# Tuning a minibinder against a lipoprotein carrier

Target sequence: MRGMSRRRLLLSAPLLLAAPLVPGLIRPALAQGAALSARDQADLRRVEAYFNAMTTLKARFLQVAWNGASAEGTAWIWRPGRMRFDYDPPEPLLLVASHGQFMQFDRELGQPTVVPTSATPLAFLLRADLRLSGDVTVTRVERSGGFLRVTLYSSRSPAEGTLTLVLAEQPMELRQWVVVDAQRHETRVTLSQIETGGRFDSSLFEFNDPQFLEKEQMRRR

Starting binder sequence: MKEKYSEKERRKIIKELIEELLELMEEKGLPPLWFVFFRYLFGPSPYATEEDIEYLRELIKKVKE

Structure prediction before any mutation:
């Protein structure tokens, strides 16, 4: 097993073994996005820091689908792991993430749909250590009009479409996101009246409470 | 085209299919379907059609294989 190392090819073996395994010399095909500039990478670190420092955010939202259909309501985000999107009447939907589960409650159907957050993008969006790498691949960082736009896709499902996060830069603040699916249909969600750092009543998120859905039916706006 | 289901019935069927799909994907260790989530679960969906029911049934069939 060691008989070859000492003869005359003495230094040929180190060259063969070292070069392909040096991390800085290999450009893996897995990084299919555009090459990101040093400025882009610095901006991505600022965006990560922004999300990871966020505790609570309350805002009004306007959601507009590709066919022009719109809905609005109030959003509560309590990172990590909790969110609530309560749509204004006549839209019957309530969305809540809490305790590793996501619930969509359609008040007209009277029965919730509950799925694990691990089966949804909320595993990425609401995790305690959000990273704009690994599970997602950033393809563009664009700057215009005081806004930063970060376009990404799911690293394991690149053909499904893209998510663009739109942030004001100074001070940094999430203002909008845009989802574009594989059929190029766009859904845009715009936030306004944004308040950060407030305190939320935990009962807003406790859909495991047996009385939660009954109370939410009675609160119909 | 003539519709088999009312709009309310289509929404109910789609929710049941989404629950089945996401449970199946988790059991198989497959990555989450981000844009199915955004299309069907995150907000009111313009995609509550007969074609969407067929799309989801086909997707479940593909994941089962």

The target is an outer-membrane lipoprotein carrier protein from Acetobacteraceae. The binder's first helix lies along target residues 104 to 119, while its second helix and the following loop meet a largely hydrophobic surface that includes target F85, F102, P121 and W177.

All structures and binding effects described here are computed, not measured. Each step mutates the template, meaning the best design so far, and is compared with it.

## Step 1

What follows from E to D at position 19, F to I at 35 and L to E at 41?

Predicted binding is much weaker. D19 trades a hydrogen bond to the backbone of target V114 for one to T113, I35 stays against target E160, and E41 loses the packing on target F102. Placing a charge beside that ring may be costly, but the mutations' effects cannot be separated.

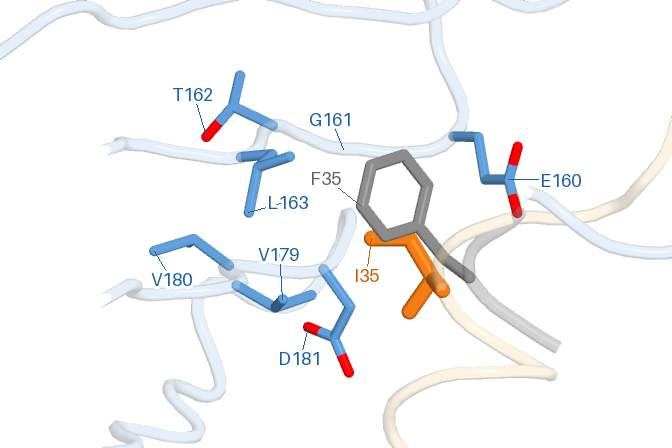
F to I at position 35 near target E160 and D181, with the old side chain gray, the new one orange and target residues blue. These views use one predicted model apiece and draw its polar contacts as dashes; the discussion ignores those that don't recur across predictions.

## Step 2

What about F to E at position 35, Y to N at 40 and F to L at 42?

Predicted affinity decreases. E35 still meets target E160, and the backbone of N40 bonds to target Q104. In the loop, F42 packs against target M83, F85, L95 and W177, whereas L42 only grazes that area. Poorer filling is a plausible cause, though not an isolated one.

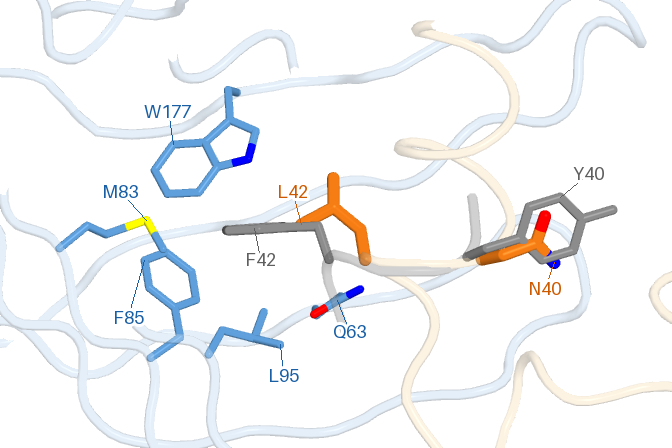
F to L at position 42 and Y to N at 40, with target M83, F85, L95 and W177.

## Step 3

How does E to R at position 26 fare?

Predicted binding is about the same. E26 rests on target P116 and hydrogen bonds to S118, while arginine only brushes them, suggesting that this bond is dispensable.

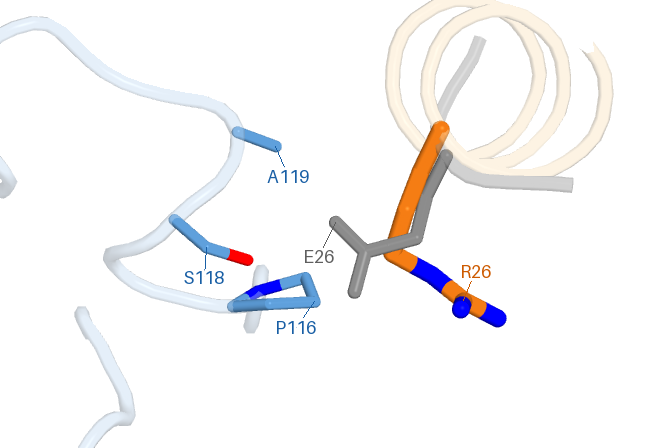
E to R at position 26, beside target P116 and S118.

## Step 4

What does F to E at position 35 do alone?

Predicted affinity hardly moves. Glutamate gives up the ring's packing on target E160 and sits near the like charges of E160 and D181, although a new backbone hydrogen bond to E160 may compensate. This points to positions 40 or 42 for the loss in step 2.

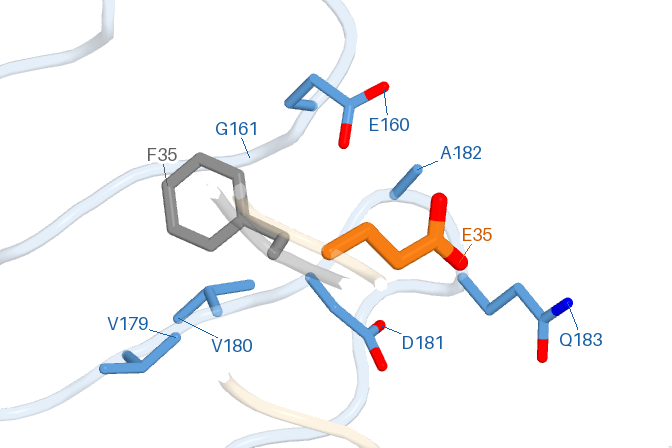
F to E at position 35, near target E160 and D181.

## Step 5

What happens with Y to K at position 47?

Predicted binding is stronger, and this design becomes the template. Y47 hydrogen bonds to target W66 and H185 and packs on W66, whereas K47 has no lasting contact. Meanwhile, binder W34 gains packing on target E160, and binder F35 moves toward target D181 and Q183. The second helix may settle better, but the contacts offer no clear explanation.

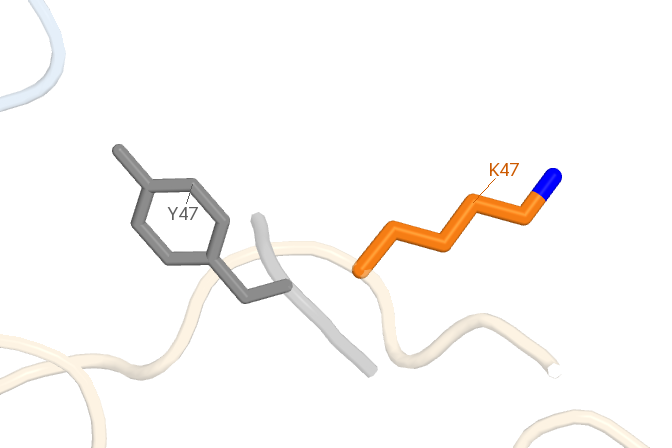
Y to K at position 47, with the old binder laid onto the new pose and no target residue near enough to draw.

## Step 6

How does the new template respond to E to L at position 26?

Predicted affinity decreases. Leucine keeps the packing on target P116 but loses the hydrogen bond to S118. Arginine loses that bond without penalty, so a likelier reason is that this position prefers a polar side chain.

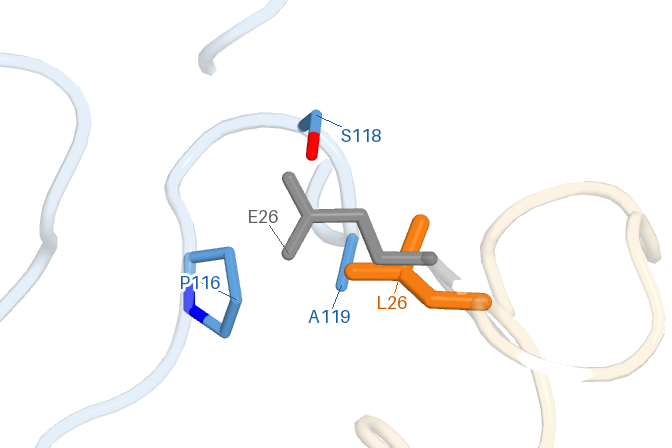
E to L at position 26, beside target P116 and S118.

## Step 7

What is the effect of F to V at position 38?

The mutation makes predicted binding weaker. Phenylalanine spans target P121 and V179, but valine reaches only V179, probably leaving hydrophobic space unfilled.

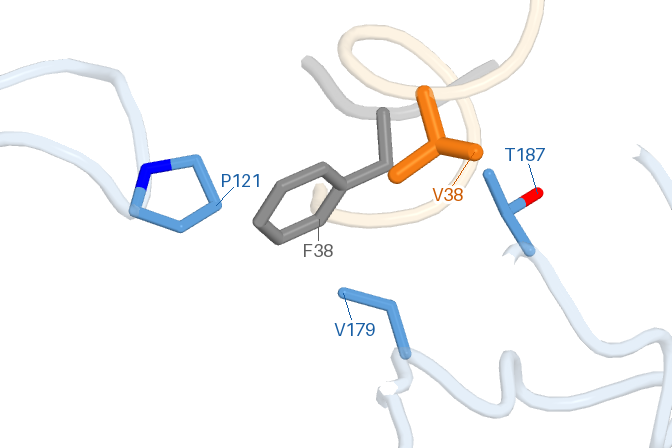
F to V at position 38, with target P121 and V179.

## Step 8

What comes of W to R at position 34?

Predicted affinity decreases sharply. Tryptophan nestles among target P121, V136, L152, Y153, S154, E160 and L163. Arginine turns toward target residues 118 to 121, hydrogen bonding to the S118 backbone, and the binder shifts. A flexible, charged chain apparently cannot replace the broad ring in this pocket.

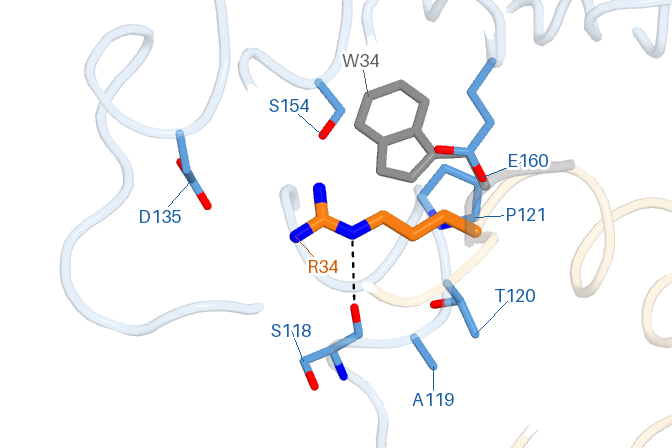
W to R at position 34, with target S118, P121, S154 and E160.

## Step 9

How does R to E at position 39 turn out?

Predicted binding is weaker. In this template R39 only skims target Q183, but glutamate brings a negative charge close to target D181, and the binder changes position. Repulsion is a reasonable explanation.

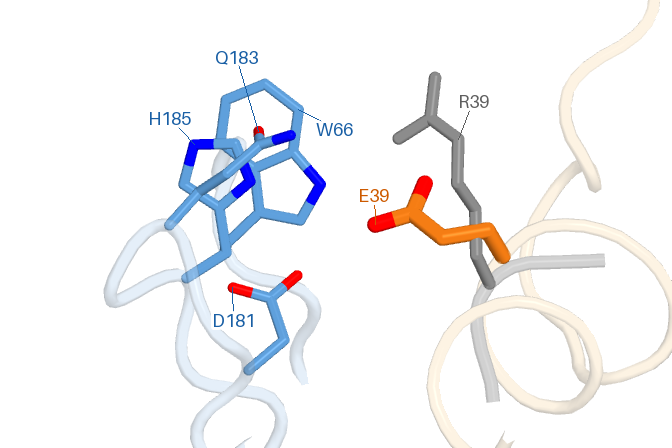
R to E at position 39, near target D181 and Q183.

## Step 10

And K to E at position 8?

Predicted affinity is essentially unchanged. Both side chains lie against target L109, so this contact seems to depend little on charge.

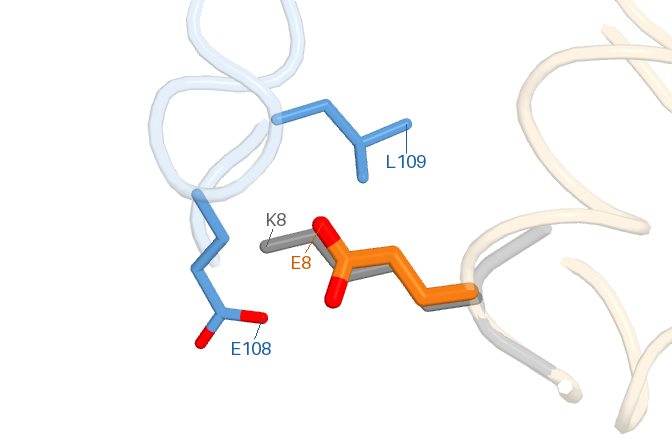
K to E at position 8, beside target E108 and L109.

## Step 11

What does L to F at position 33 bring?

Predicted binding becomes far weaker. Leucine lightly touches target A119 and E160. Phenylalanine packs on E160, while binder W34 loses its own packing there and binder L22 leaves target A119. The ring may disturb its neighbor, though these modest changes hardly explain so large a loss.

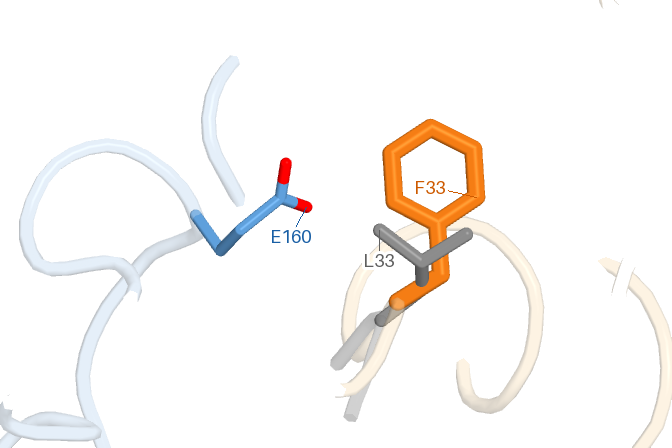
L to F at position 33, beside target E160.

## Step 12

What results from G to L at position 43?

Predicted affinity decreases. Where glycine makes only glancing contact, leucine packs against target F61, F85, Y87, L95 and W177. However, the binder shifts, and its K15 and E19 lose hydrogen bonds to target Q104 and V114. The added bulk, or the loss of glycine's flexibility, may unseat the rest of the interface.

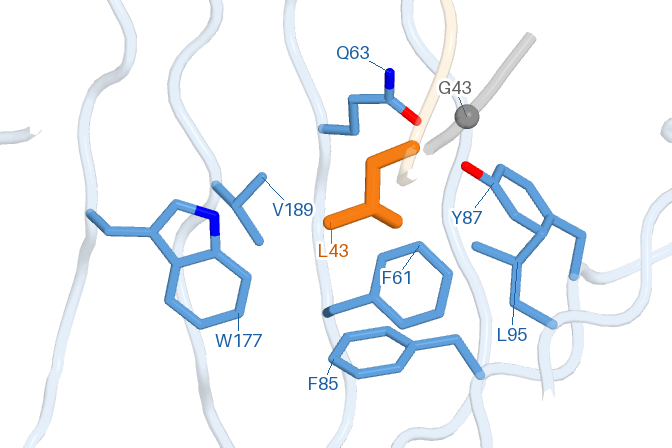
G to L at position 43, among target F61, F85, Y87, L95 and W177.

## Step 13

How do R to K at position 11, K to N at 15 and L to A at 22 act together?

Predicted binding stays about level. The mutations remove salt bridges to target D106 and E108, a hydrogen bond to Q104 and packing on A119. The new side chains still rest on target L109, T113 and V115, respectively, which may be enough here.

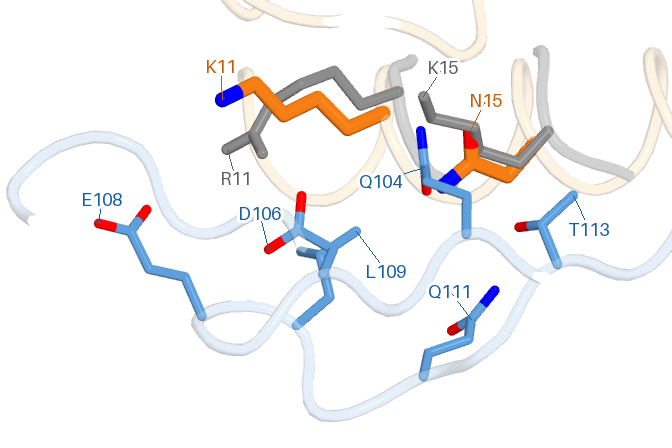
R to K at position 11 and K to N at 15, with target Q104, D106, E108, L109 and T113.

## Step 14

What about E to D at position 16, E to D at 19 and E to S at 23?

A large decrease in predicted affinity follows. D16 loses a faint contact with target Q111, D19 loses the bond to the backbone of target V114, and S23 no longer reaches target P116. Shorter side chains may fail to span the gap. D19 also appears in step 1, making it a suspect, but it is never tested alone.

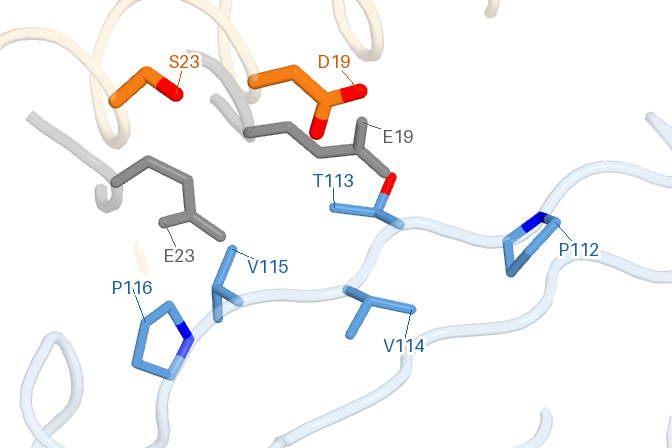
E to D at position 19 and E to S at 23, along target T113, V114 and P116.

## Step 15

What happens with I to Q at position 18, L to Y at 33 and R to K at 39?

Predicted binding is much weaker. Q18 grazes target Q104 instead of V115, and Y33 packs on target E160. K39 gains a salt bridge to target D181 and a hydrogen bond to Q183, yet the binder shifts and its K15 loses the bond to target Q104. The ring at 33 echoes step 11, although any of these mutations could contribute.

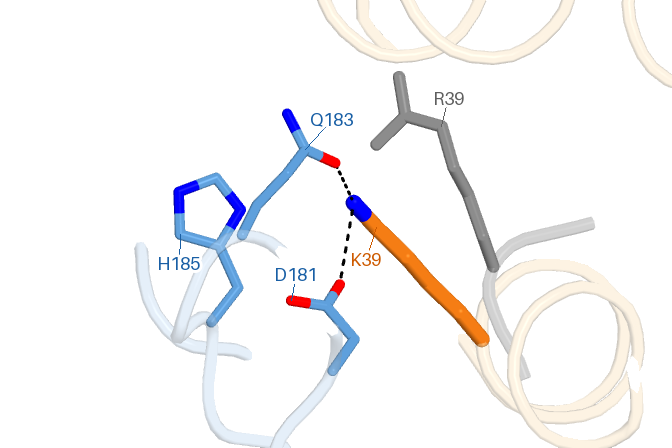
R to K at position 39, near target D181 and Q183.

## Step 16

How does F to I at position 35 fare by itself?

Predicted affinity decreases. Isoleucine keeps the backbone bond to target E160 and packs on E160 and D181 rather than D181 and Q183. Since glutamate is tolerated on the earlier template, a ring seems unnecessary. Isoleucine's branching may fit this helix poorly, but the contacts leave the cause open.

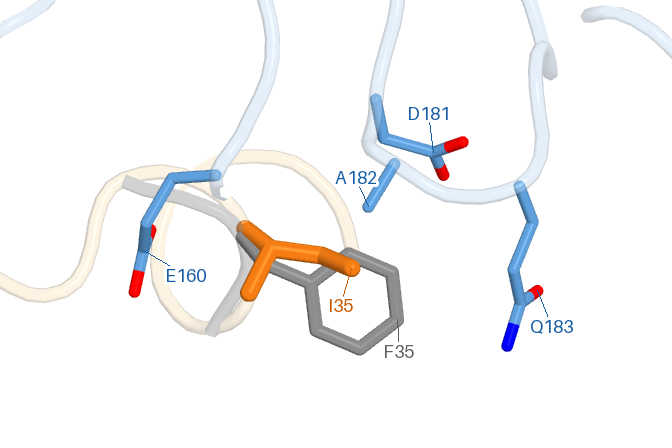
F to I at position 35, with target E160, D181 and Q183.

## Step 17

What follows from R to K at position 11, K to L at 15 and L to K at 33?

Predicted binding is stronger, and this design becomes the template. K11 and L15 keep the packing on target L109 and T113 but give up the polar bonds to D106, E108 and Q104. K33, unlike the earlier leucine, forms a salt bridge with target E160 and a backbone-to-backbone hydrogen bond with A119. That pairing is an appealing explanation, though no variant isolates it.

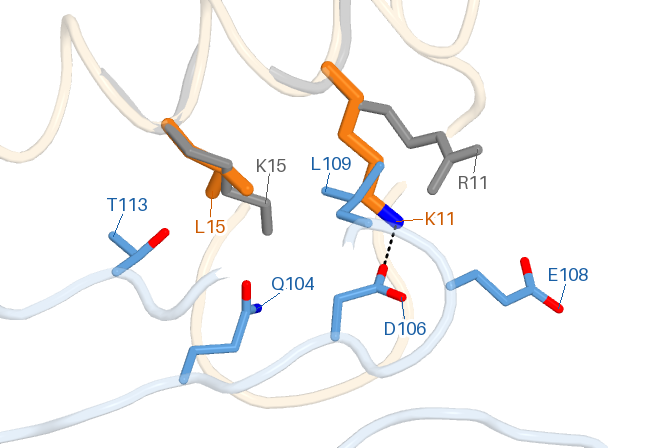
R to K at position 11 and K to L at 15, with target Q104, D106, E108, L109 and T113.

## Step 18

What does E to K at position 26 do?

Predicted affinity shows little change, and the template stays. Lysine packs on target P116 without bonding to S118, consistent with this position accepting long polar side chains of either charge.

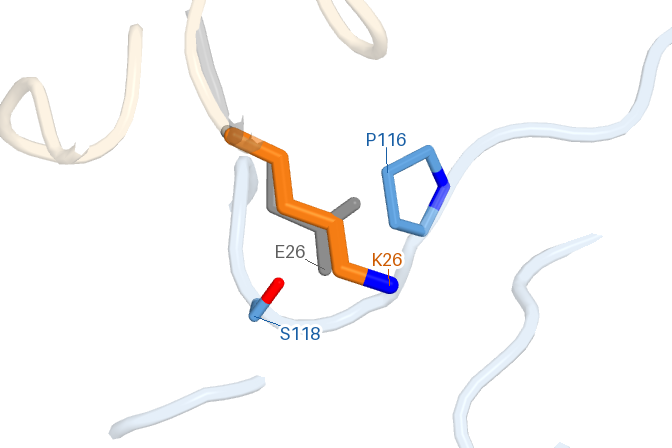
E to K at position 26, beside target P116 and S118.

## The best design

The design from step 17 is the best overall, carrying R to K at position 11, K to L at 15, L to K at 33 and Y to K at 47. Its predicted binding is much stronger than the starting binder's, and its interface is modelled with confidence.

Final sequence: MKEKYSEKERKKIILELIEELLELMEEKGLPPKWFVFFRYLFGPSPKATEEDIEYLRELIKKVKE

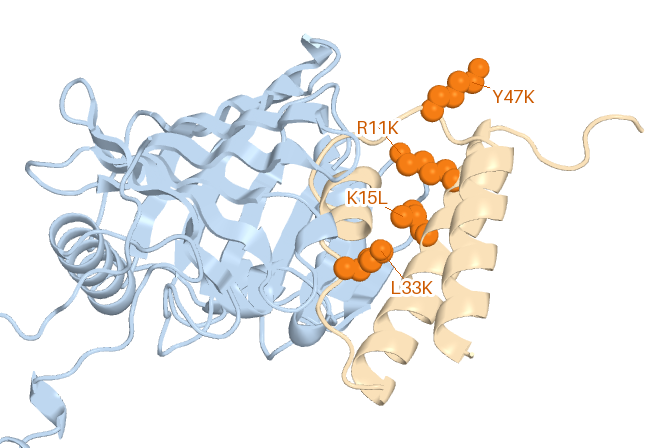
The final complex, with the target pale blue, the binder pale orange and side chains that differ from the start as orange spheres.

## What this target wants

The predictions favor large aromatic side chains on the binder: W34 in the pocket by target L152 and L163, and F38 across target P121 and V179. Mutations made in combination also suggest keeping binder F42 by target W177, L41 on target F102 and E19 within reach of the target's V114 backbone.

Around this core, the predictions favor lysine at binder position 47, a long polar residue at 26, glycine at 43 and, less certainly, lysine at 33 opposite target E160. Binder positions 8, 11, 15 and 22 appear more forgiving. The changes to avoid are a ring at 33, isoleucine at 35, a negative charge at 39 and shortening positions 16, 19 and 23 together.